# Side-chain chemistry at an antibody interface with a YdhG-like protein

How can a binder engage a surface where basic side chains lie among aromatic, aliphatic and backbone groups? Covering nonpolar atoms is generally favorable, but stripping water from nearby charges carries a cost. A site on a bacterial YdhG-like domain-containing protein poses this problem for an antibody Fv. All structures and binding outcomes here are computed, not measured.

Target: MAKQKIELNSEVSAFLDALEHPLRPVIEELRIGILSADNNLTESIKWNGPNYSLGGEDRITMRVQPPTSASIQLIFHRGAKKQERPKSKLIDDPSNLLIWKENDRAVATFKSVADLEEEQPHLTAIVKKWLSAAK

Starting Fv: VH: EVQLQESGPSLVKPSQTLSLTCSVTGDSIILDDWSWIRKFPGNKLEYMGYIMLDDDTYYHPSLKSRISITRDTSKNQYYLQLNSVTTEDTATYYCARNGGDYWGQGTSVTVSS VL: DIVLTQSPATLSVTPGDSVSLSCRASQSIGKNLHWYQQKSHESPRLLIKYASQLESGIPSRFSGSGSGTDFTLSINSVETEDFGMYFCQQTYTDPKTFGGGTKLEIK

Modelled complex:
């Protein structure tokens, strides 16, 4: 089977180039990992970092500030304009990769490429579940 | 359009606690970092600290023993408490998104007996 | 803390002049340097982000350059509304810090 190349948004790449984050390898693998989970995801800059939307709705944002931070975070959410909160967590995460802040907002943290490679199957499952549940 | 608005007292006595509120409209405070910045007489700006999405905070080391930043996501507001103020805390206080891509109008606070 | 040194402290010019404002960082910050304008009785306004990227809605007579430790804000043909304070800010590491400012005033 041919290896599919993920097309990265050039504006997001330019933002990251200017940022000069030492964890750029982690950021790049996260960008690819998120985008590969659903062909309909779009990548942009929002909330001071890479942001991922499905069907015009914001769903995942990467926290990359400040560039001396020892980790990169993914914030799973339902966008800025949601008002009503669900009665229970939107997805089940048996891997415990997510730290929940609300029933519809959770954070995953990565400190190295090795951390990300270890967690990649769990991350992929979480991204797919989140996109399905957050509709 | 994102808008930030500071509110609180304009005069505080030494040794008291300064309490300020930032009300945010046009954006949710659950994303980004939400900051307090102050400008002293003489145009010196100081980045006091900020609150993150997980309620974790960063505080300027010189303020760490006296500062608290909290938020209420249901009101879309975040707060500054600065304890044990002195006349050296006299400044204009701003709330700001992140490092300062949006600022409130500022509120002038005088610490005087 | 990263110290940002702005020079000159005051710059007196006539409308139509072109000017350059300097900001020097005490250590390399890459391109993590931002420029703000603050006019009398107003809040600071972001002009330039990441050394050289013009913020939306800011006139093209403003430009920024530099990387590492030495940064410049340029204003081509100063207009009367440009007078006020100019601050640089670094976001490379916490605490985020500001320069001491340059006052741009009418000659």
């Amino acid at each position: 089977m041919a290896k599919q190349k993920i097309e990265l948004n050039s504006e997001v790449s330019a933002f990251l180039d200017a940022l000069e984050h030492p964890l750029r390898p982690v950021i790049e693998e996260l960008r690819i990992g998120i985008l590969s989970a659903d062909n309909n995801l779009t990548e942009s800059i929002k909330w001071n970092g890479p942001n991922y939307s499905l069907g015009g709705e914001d769903r995942i944002t990467m926290r990359v500030q400040p560039p001396t931070s020892a980790s990169i975070q993914l914030i799973f959410h339902r966008g800025a304009k949601k008002q009503e909160r669900p009665k229970s967590k939107l997805i089940d995460d048996p891997s415990n990769l997510l730290i929940w802040k609300e029933n519809d907002r959770a954070v995953a943290t990565f400190k190295s490429v090795a951390d990300l490679e270890e967690e990649q199957p769990h991350l992929t499952a979480i991204v797919k579940k989140w996109l399905s549940a957050a509709k | 359009e994102v808008q930030l608005q500071e509110s609180g007292p304009s005069l505080v006595k030494p040794s008291q606690t300064l309490s300020l509120t930032c009300s945010v409209t046009g954006d949710s405070i659950i994303l980004d970092d939400w900051s307090w910045i102050r400008k002293f007489p003489g145009n010196k700006l100081e980045y006091m600290g900020y609150i993150m999405l997980d309620d974790d905070t960063y505080y300027h080391p010189s303020l760490k023993s006296r500062i608290s930043i909290t938020r209420d996501t249901s009101k879309n507001q975040y707060y500054l408490q600065l304890n044990s103020v002195t006349t050296e805390d006299t400044a204009t206080y701003y709330c700001a998104r992140n490092g300062g891509d949006y600022w409130g109008q500022g509120t002038s606070v005088t610490v005087s007996s | 803390d990263i110290v940002l040194t702005q020079s000159p402290a005051t710059l007196s010019v006539t409308p139509g002049d072109s000017v350059s404002l300097s900001c020097r960082a005490s250590q390399s910050i890459g391109k993590n340097l931002h420029w703000y304008q603050q006019k009398s009785h107003e809040s600071p306004r972001l002009l330039i982000k990441y050394a050289s990227q013009l913020e939306s809605g800011i006139p093209s007579r403003f430009s920024g350059s530099g990387s590492g430790t030495d940064f410049t804000l340029s204003i081509n043909s100063v207009e009367t509304e440009d007078f006020g304070m100019y601050f640089c800010q670094q976001t490379y590491t916490d605490p985020k810090t500001f320069g001491g400012g340059t006052k741009l005033e009418i000659k």

Numbering is sequential along each chain. Binder residues are labelled VH or VL, and unlabelled residues belong to the target. Each variant is built from and compared with the current lead, initially the starting Fv.

## 1. VH I30D, L31Y and M52D

In CDR-H1, VH Ile30 rests against Arg105, and VH Leu31 against Trp47 and His77. In CDR-H2, VH Met52 contacts Arg63. With all three replaced, the Fv ends up a weaker predicted binder.

VH Asp30 forms a salt bridge with Lys82, and VH Tyr31 adds Gly79 and Arg105 to the leucine's partners, but VH Asp52 hardly reaches Arg63. Losing nonpolar cover on that arginine may contribute. The lead is unchanged.

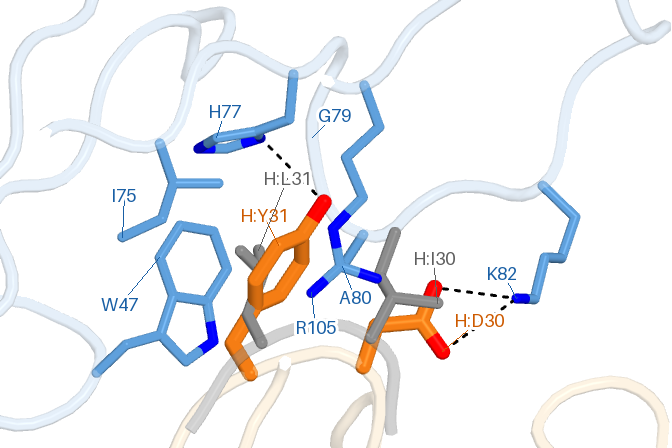
VH L31Y and I30D near Trp47, His77, Lys82 and Arg105, with old side chains gray, new ones orange and target residues blue. Throughout, dashed lines are the polar contacts of just the one model drawn; the text follows the consensus of the predictions, so the two can differ.

## 2. VH D54M and N98S

VH Asp54 forms a salt bridge with Lys101, and VH Asn98 in CDR-H3 contacts Asn48. For this pair of replacements, the predicted outcome is essentially unchanged affinity.

VH Met54 lies against Ile99, Lys101 and Val107, VH Asp55 takes over the salt bridge, and VH Ser98 disengages. Gains and losses plausibly cancel, and neither replacement is kept.

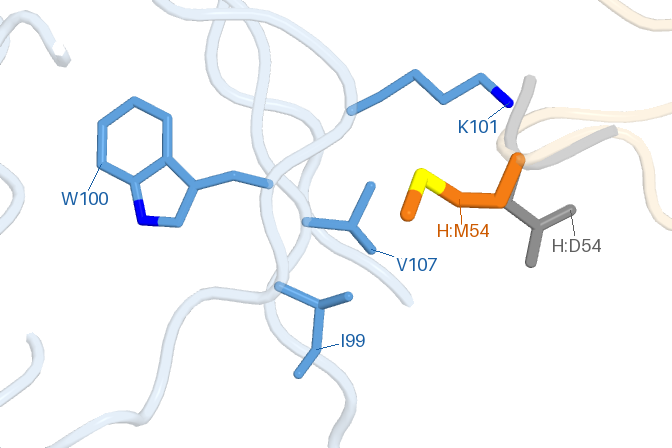
VH D54M beside Ile99, Lys101 and Val107.

## 3. VH I30Y and L31F, VL Y92H

VH Ile30 contacts Arg105, and VH Leu31 contacts Trp47 and His77. VL Tyr92 in CDR-L3 covers Pro67 and Thr68, with a backbone hydrogen bond to the latter. Under these replacements, modelled affinity moves downward.

The new VH rings preserve the old contacts, and VH Phe31 adds Gly79 and Ala80. However, VL His92 loses Pro67 and VL Thr93 releases Thr68, suggesting a looser hold on this target loop.

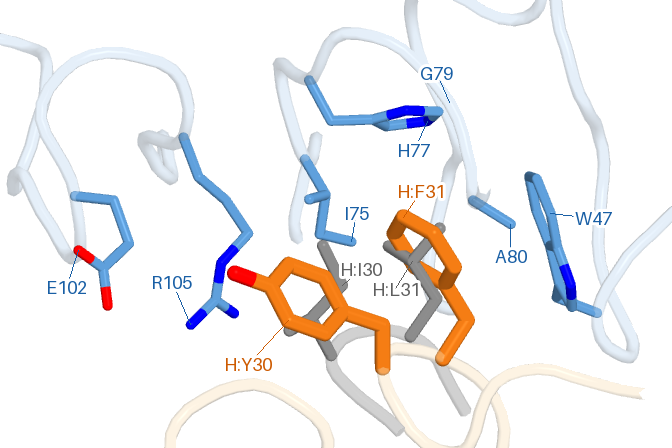
VH L31F and I30Y near Trp47, His77 and Arg105.

## 4. VH N98H, VL T93N

VH Asn98 touches Asn48, while VL Thr93 hydrogen-bonds to Thr68. Computed affinity after both replacements stands below that of the current lead.

VL Asn93 preserves the hydrogen bond, but VH His98 only grazes Asn48 and Gln65, and VH Asp54 separates from Lys101. The bulkier histidine may fit poorly, although its effect is not isolated.

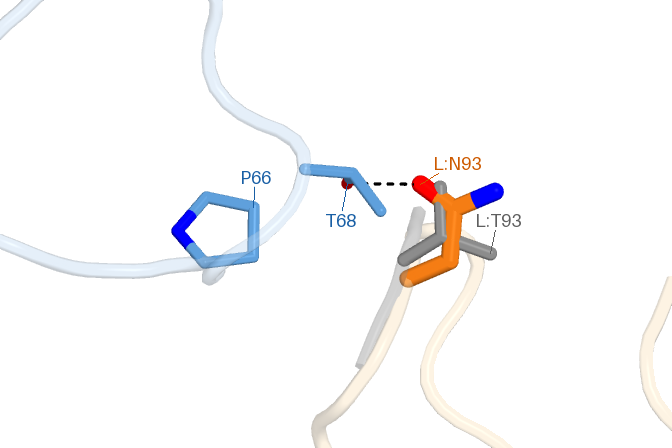
VL T93N beside Pro66 and Thr68.

## 5. VL G30R and Y92T

VL Gly30 in CDR-L1 scarcely reaches Glu20, while VL Tyr92 lies over Pro67 and Thr68. The model indicates that these replacements greatly weaken the interface.

VL Arg30 gains a salt bridge and a hydrogen bond with Glu20. VL Thr92 keeps the backbone bond but loses the ring's packing, while VL Asn32 and VL Thr93 lose their hydrogen bonds. The new ion pair apparently cannot compensate.

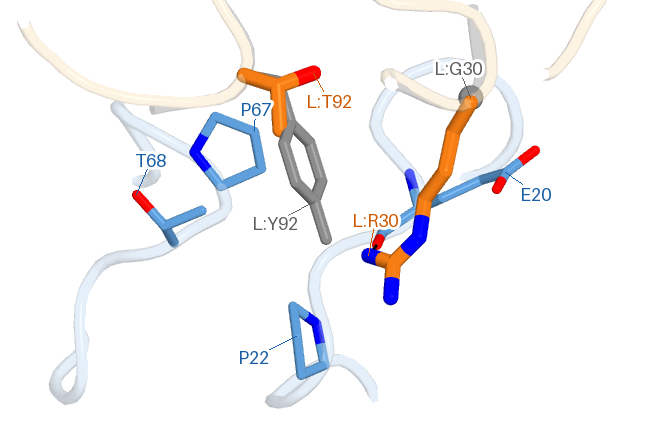
VL Y92T and G30R with Glu20, Pro67 and Thr68.

## 6. VH D27S, S28G and D33T

VH Asp27 skims Trp47 and Ala80, VH Ser28 contacts Ala80, and VH Asp33 pairs with Arg63. Swapping in all three CDR-H1 replacements yields a weaker predicted binder.

None of the new residues holds a lasting contact, and the Lys101 salt bridge and Asn48 contact also disappear. The likely cost is removing interactions without supplying others.

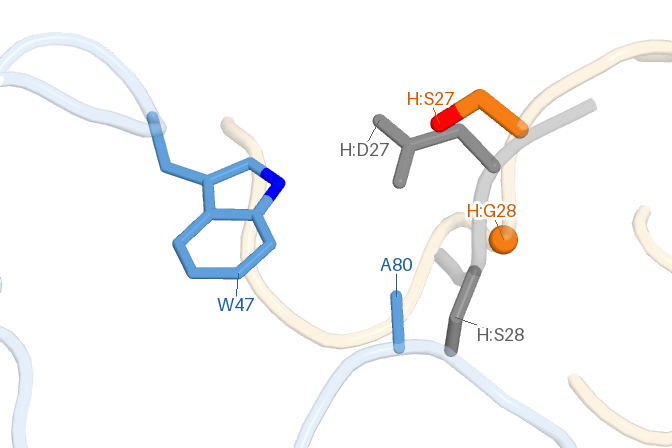
VH S28G and D27S near Trp47 and Ala80.

## 7. VH L31D, VL N32S

VH Leu31 sits against Trp47 and His77, and VL Asn32 hydrogen-bonds to the Leu19 backbone. The predicted result of replacing both is a loss of affinity.

The binder shifts. VH Asp31 makes a backbone hydrogen bond to Trp47 but approaches the like charge of Asp58, and the shorter VL Ser32 loses the Leu19 bond. Both repulsion and the missing bond could contribute.

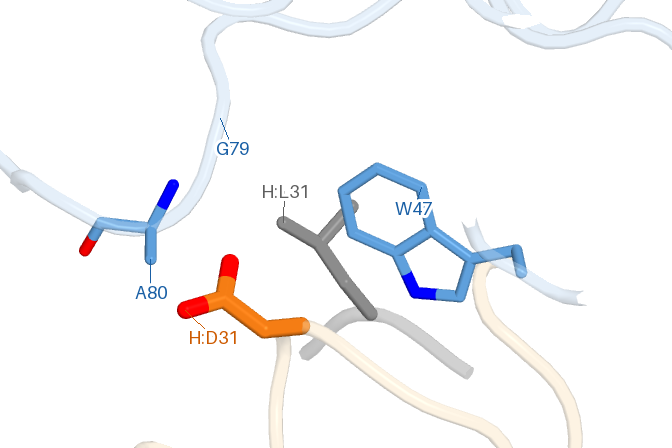
VH L31D near Trp47, Gly79 and Ala80, with the old binder superimposed on the new pose.

## 8. VH S28G and Y50I

VH Ser28 contacts Ala80, while VH Tyr50 in CDR-H2 lightly brushes Arg63 and Pro66. With these replacements, expected affinity falls.

VH Gly28 retains little contact and VH Ile50 has no stable partner. Contacts with Lys101 and Asn48 also lapse, so the original residues may help position their neighbors.

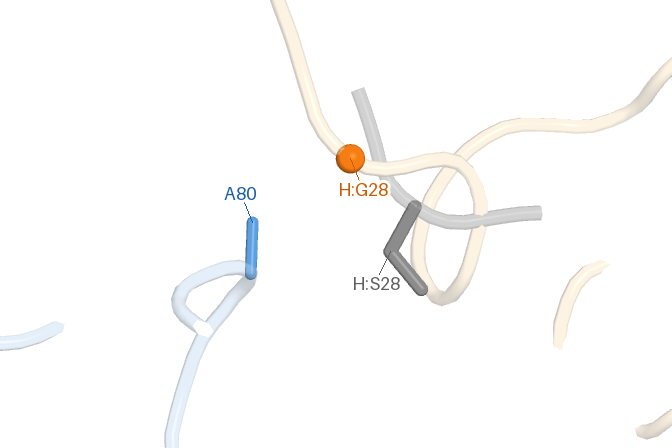
VH S28G beside Ala80.

## 9. VH S28L and L31S

VH Ser28 meets Ala80, and VH Leu31 meets Trp47 and His77. Predicted affinity after their replacement stands roughly level with that of the current lead.

VH Leu28 keeps Ala80, and VH Ser31 makes a backbone hydrogen bond to Trp47. In the shifted pose, VH Leu53 gains Trp47 and Thr61, perhaps offsetting losses that include the Arg63 salt bridge. The variant is not carried forward.

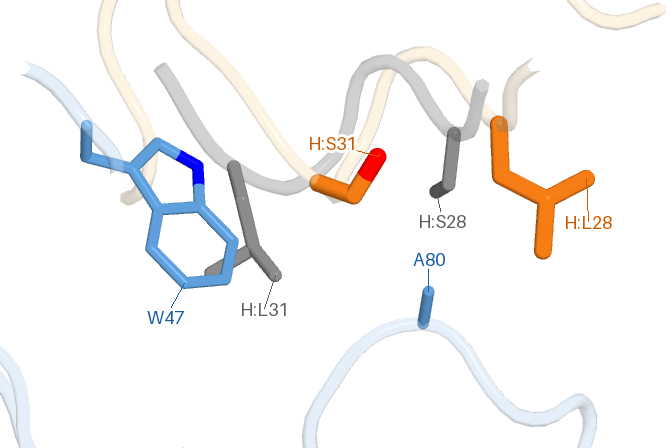
VH L31S and S28L near Trp47 and Ala80, with the old binder superimposed on the new pose.

## 10. VH D27N and L31Y

VH Asp27 lies at the fringe of Trp47 and Ala80, and VH Leu31 covers Trp47 and His77. In the model, replacing them weakens the interface.

VH Asn27 disengages, VH Tyr31 trades His77 for Ala80, and VH Ile30 leaves Arg105, which now pairs with VH Asp55. Together with variants 1 and 3, this suggests that rings suit VH position 31 poorly, although none is tested alone.

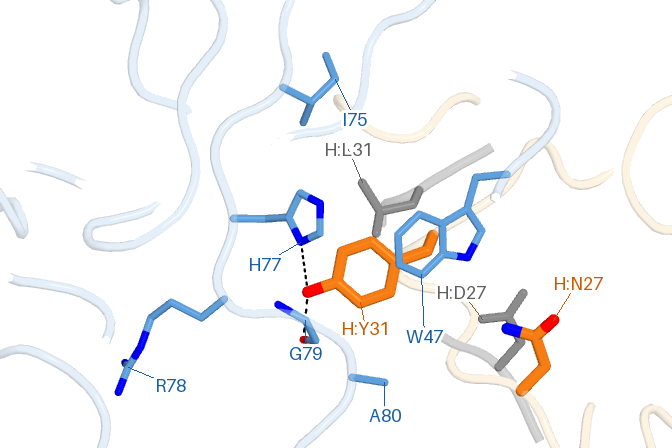
VH L31Y and D27N near Trp47, His77 and Ala80.

## 11. VH D27T, VL G30L

Both original residues make marginal contacts, VH Asp27 with Trp47 and Ala80, and VL Gly30 with Glu20. With the replacements in place, the Fv is predicted to bind more weakly.

VH Thr27 remains peripheral. VL Leu30 reaches Glu20, but VL Asn32 loses Leu19 and VL Tyr50 loses Ala18. As in variant 5, a side chain in place of this glycine may disturb CDR-L1.

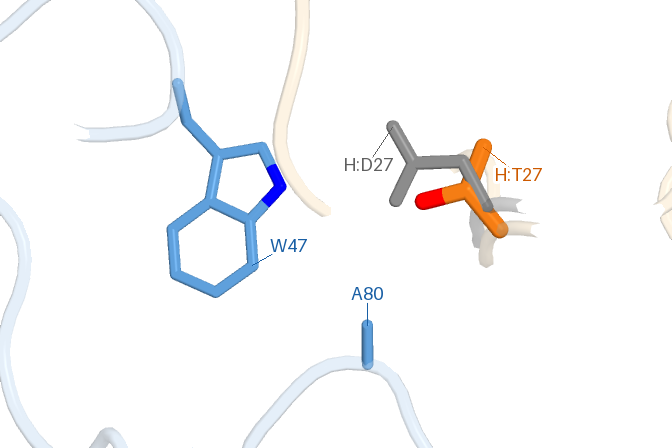
VH D27T near Trp47 and Ala80.

## 12. VH D32G, M52F and D54A

VH Asp32 contacts Trp47, VH Met52 contacts Arg63, and VH Asp54 pairs with Lys101. For this set, the predicted outcome is a gain of affinity, and it becomes the current lead.

VH Phe52 lies against Arg63, VH Ala54 touches Lys101 without a salt bridge, and VH Gly32 only skims Trp47. An aromatic face suits arginine, and removing two carboxylates may lower the cost of shedding water, but the contacts do not settle the cause.

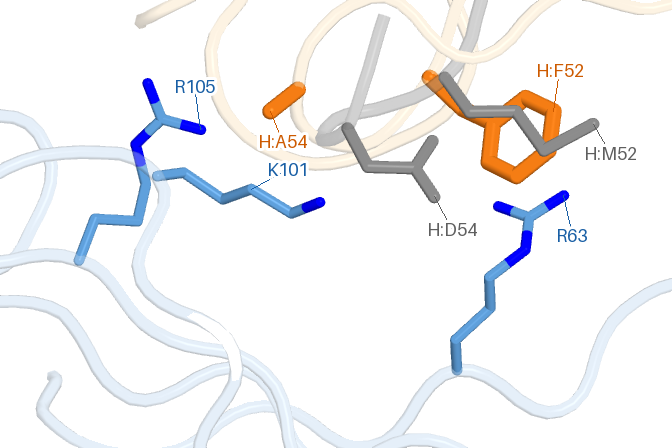
VH D54A and M52F with Arg63, Lys101 and Arg105.

## 13. VH I30L and D33W

In the current lead, VH Ile30 only grazes Gly79 and Arg105, while VH Asp33 pairs with Arg63. Under these replacements, computed affinity moves upward, and both are kept.

VH Trp33 hydrogen-bonds to the Trp47 backbone and nestles against Trp47, Arg63 and Gln65. VH Tyr50 now hydrogen-bonds to Arg63. Since VH Leu30 stays marginal, the broad indole is a plausible explanation, though the pair is not separated.

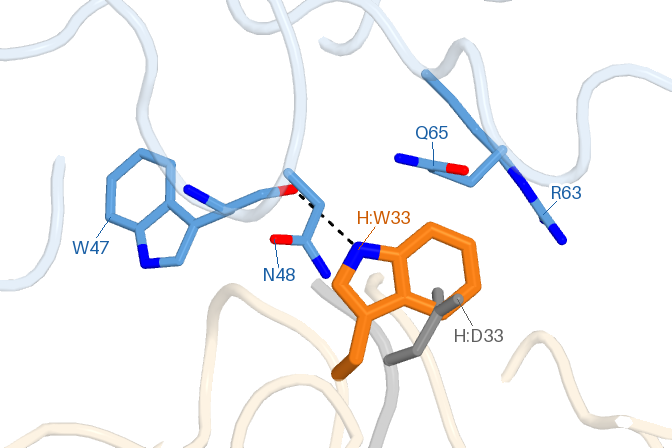
VH D33W among Trp47, Asn48, Arg63 and Gln65.

## 14. VH F52A and G99F

VH Phe52 now covers Arg63 and Ile75, whereas VH Gly99 in CDR-H3 has no consistent partner. Modelled affinity after both replacements stands about level with that of the current lead.

VH Ala52 loses both contacts, while VH Phe99 gains Gln65 and VH Leu53 adds Thr61 and a backbone bond to Arg105. Compensation may mask the value of the removed ring. Neither replacement is kept.

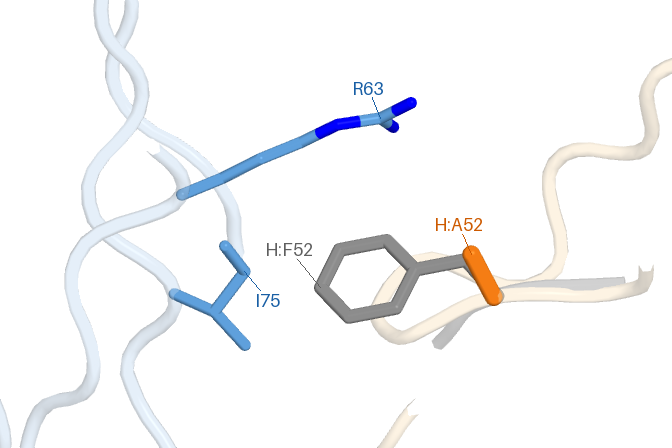
VH F52A beside Arg63 and Ile75.

## 15. VH L53M and A54D

VH Leu53 touches Ile75, and VH Ala54 touches Lys101. The model indicates that these replacements strengthen the interface, and both are kept.

VH Met53 spans Trp47, Thr61, Ile75 and His77, with a backbone hydrogen bond to Arg105. The restored VH Asp54 now pairs with Arg63 rather than Lys101. Flexible methionine may follow this surface better than branched leucine, and the new ion pair may also help.

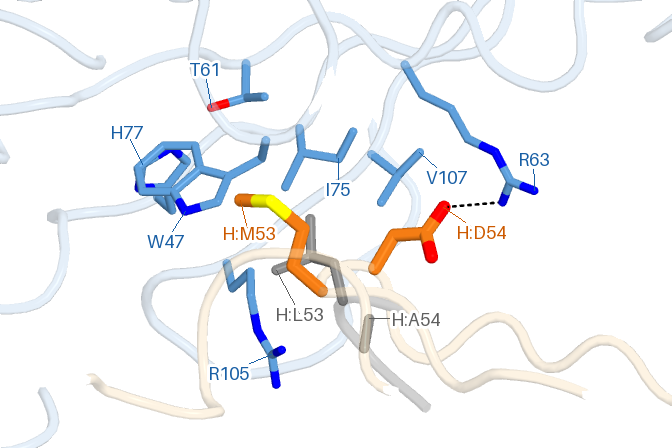
VH L53M and A54D with Trp47, Thr61, Arg63, Ile75 and His77.

## What the target asks of a binder

Variant 15 is the best design overall, with predicted binding far stronger than at the start. It carries VH I30L, D32G, D33W, M52F and L53M, with VL unchanged.

Final Fv: VH: EVQLQESGPSLVKPSQTLSLTCSVTGDSILLGWWSWIRKFPGNKLEYMGYIFMDDDTYYHPSLKSRISITRDTSKNQYYLQLNSVTTEDTATYYCARNGGDYWGQGTSVTVSS VL: DIVLTQSPATLSVTPGDSVSLSCRASQSIGKNLHWYQQKSHESPRLLIKYASQLESGIPSRFSGSGSGTDFTLSINSVETEDFGMYFCQQTYTDPKTFGGGTKLEIK

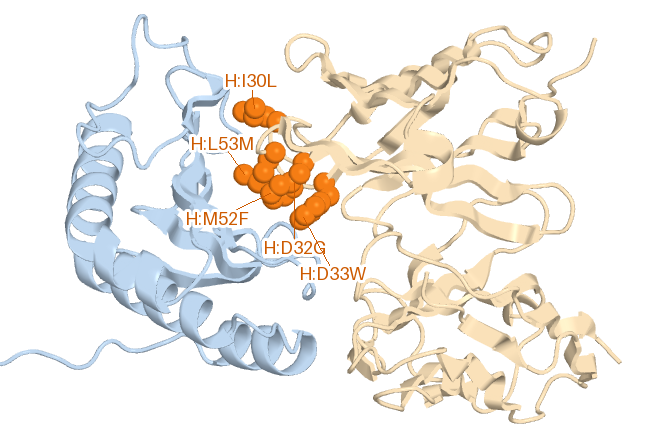
The final complex, with the target pale blue, the binder pale orange and side chains that differ from the start as orange spheres.

The predictions favor a nonpolar core over Trp47, Arg63, Ile75 and His77, built from aliphatic VH Leu31, aromatic VH Trp33 and VH Phe52, and flexible VH Met53. In the confidently modelled final interface, polar partners accompany it: VH Tyr50, VH Asp54 and VH Asp56 engage Arg63, and VH Asp55 engages Arg105.

They also favor preserving the light chain, with small VL Gly30, hydrogen-bonding VL Asn32 and VL Thr93, and the ring of VL Tyr92 on Pro67 and Thr68. Because every variant combines replacements, these individual preferences remain inferences. The predictions argue against rings or an acid at VH position 31, stripping contacts without compensation, and reaching for Glu20 at the expense of existing VL contacts.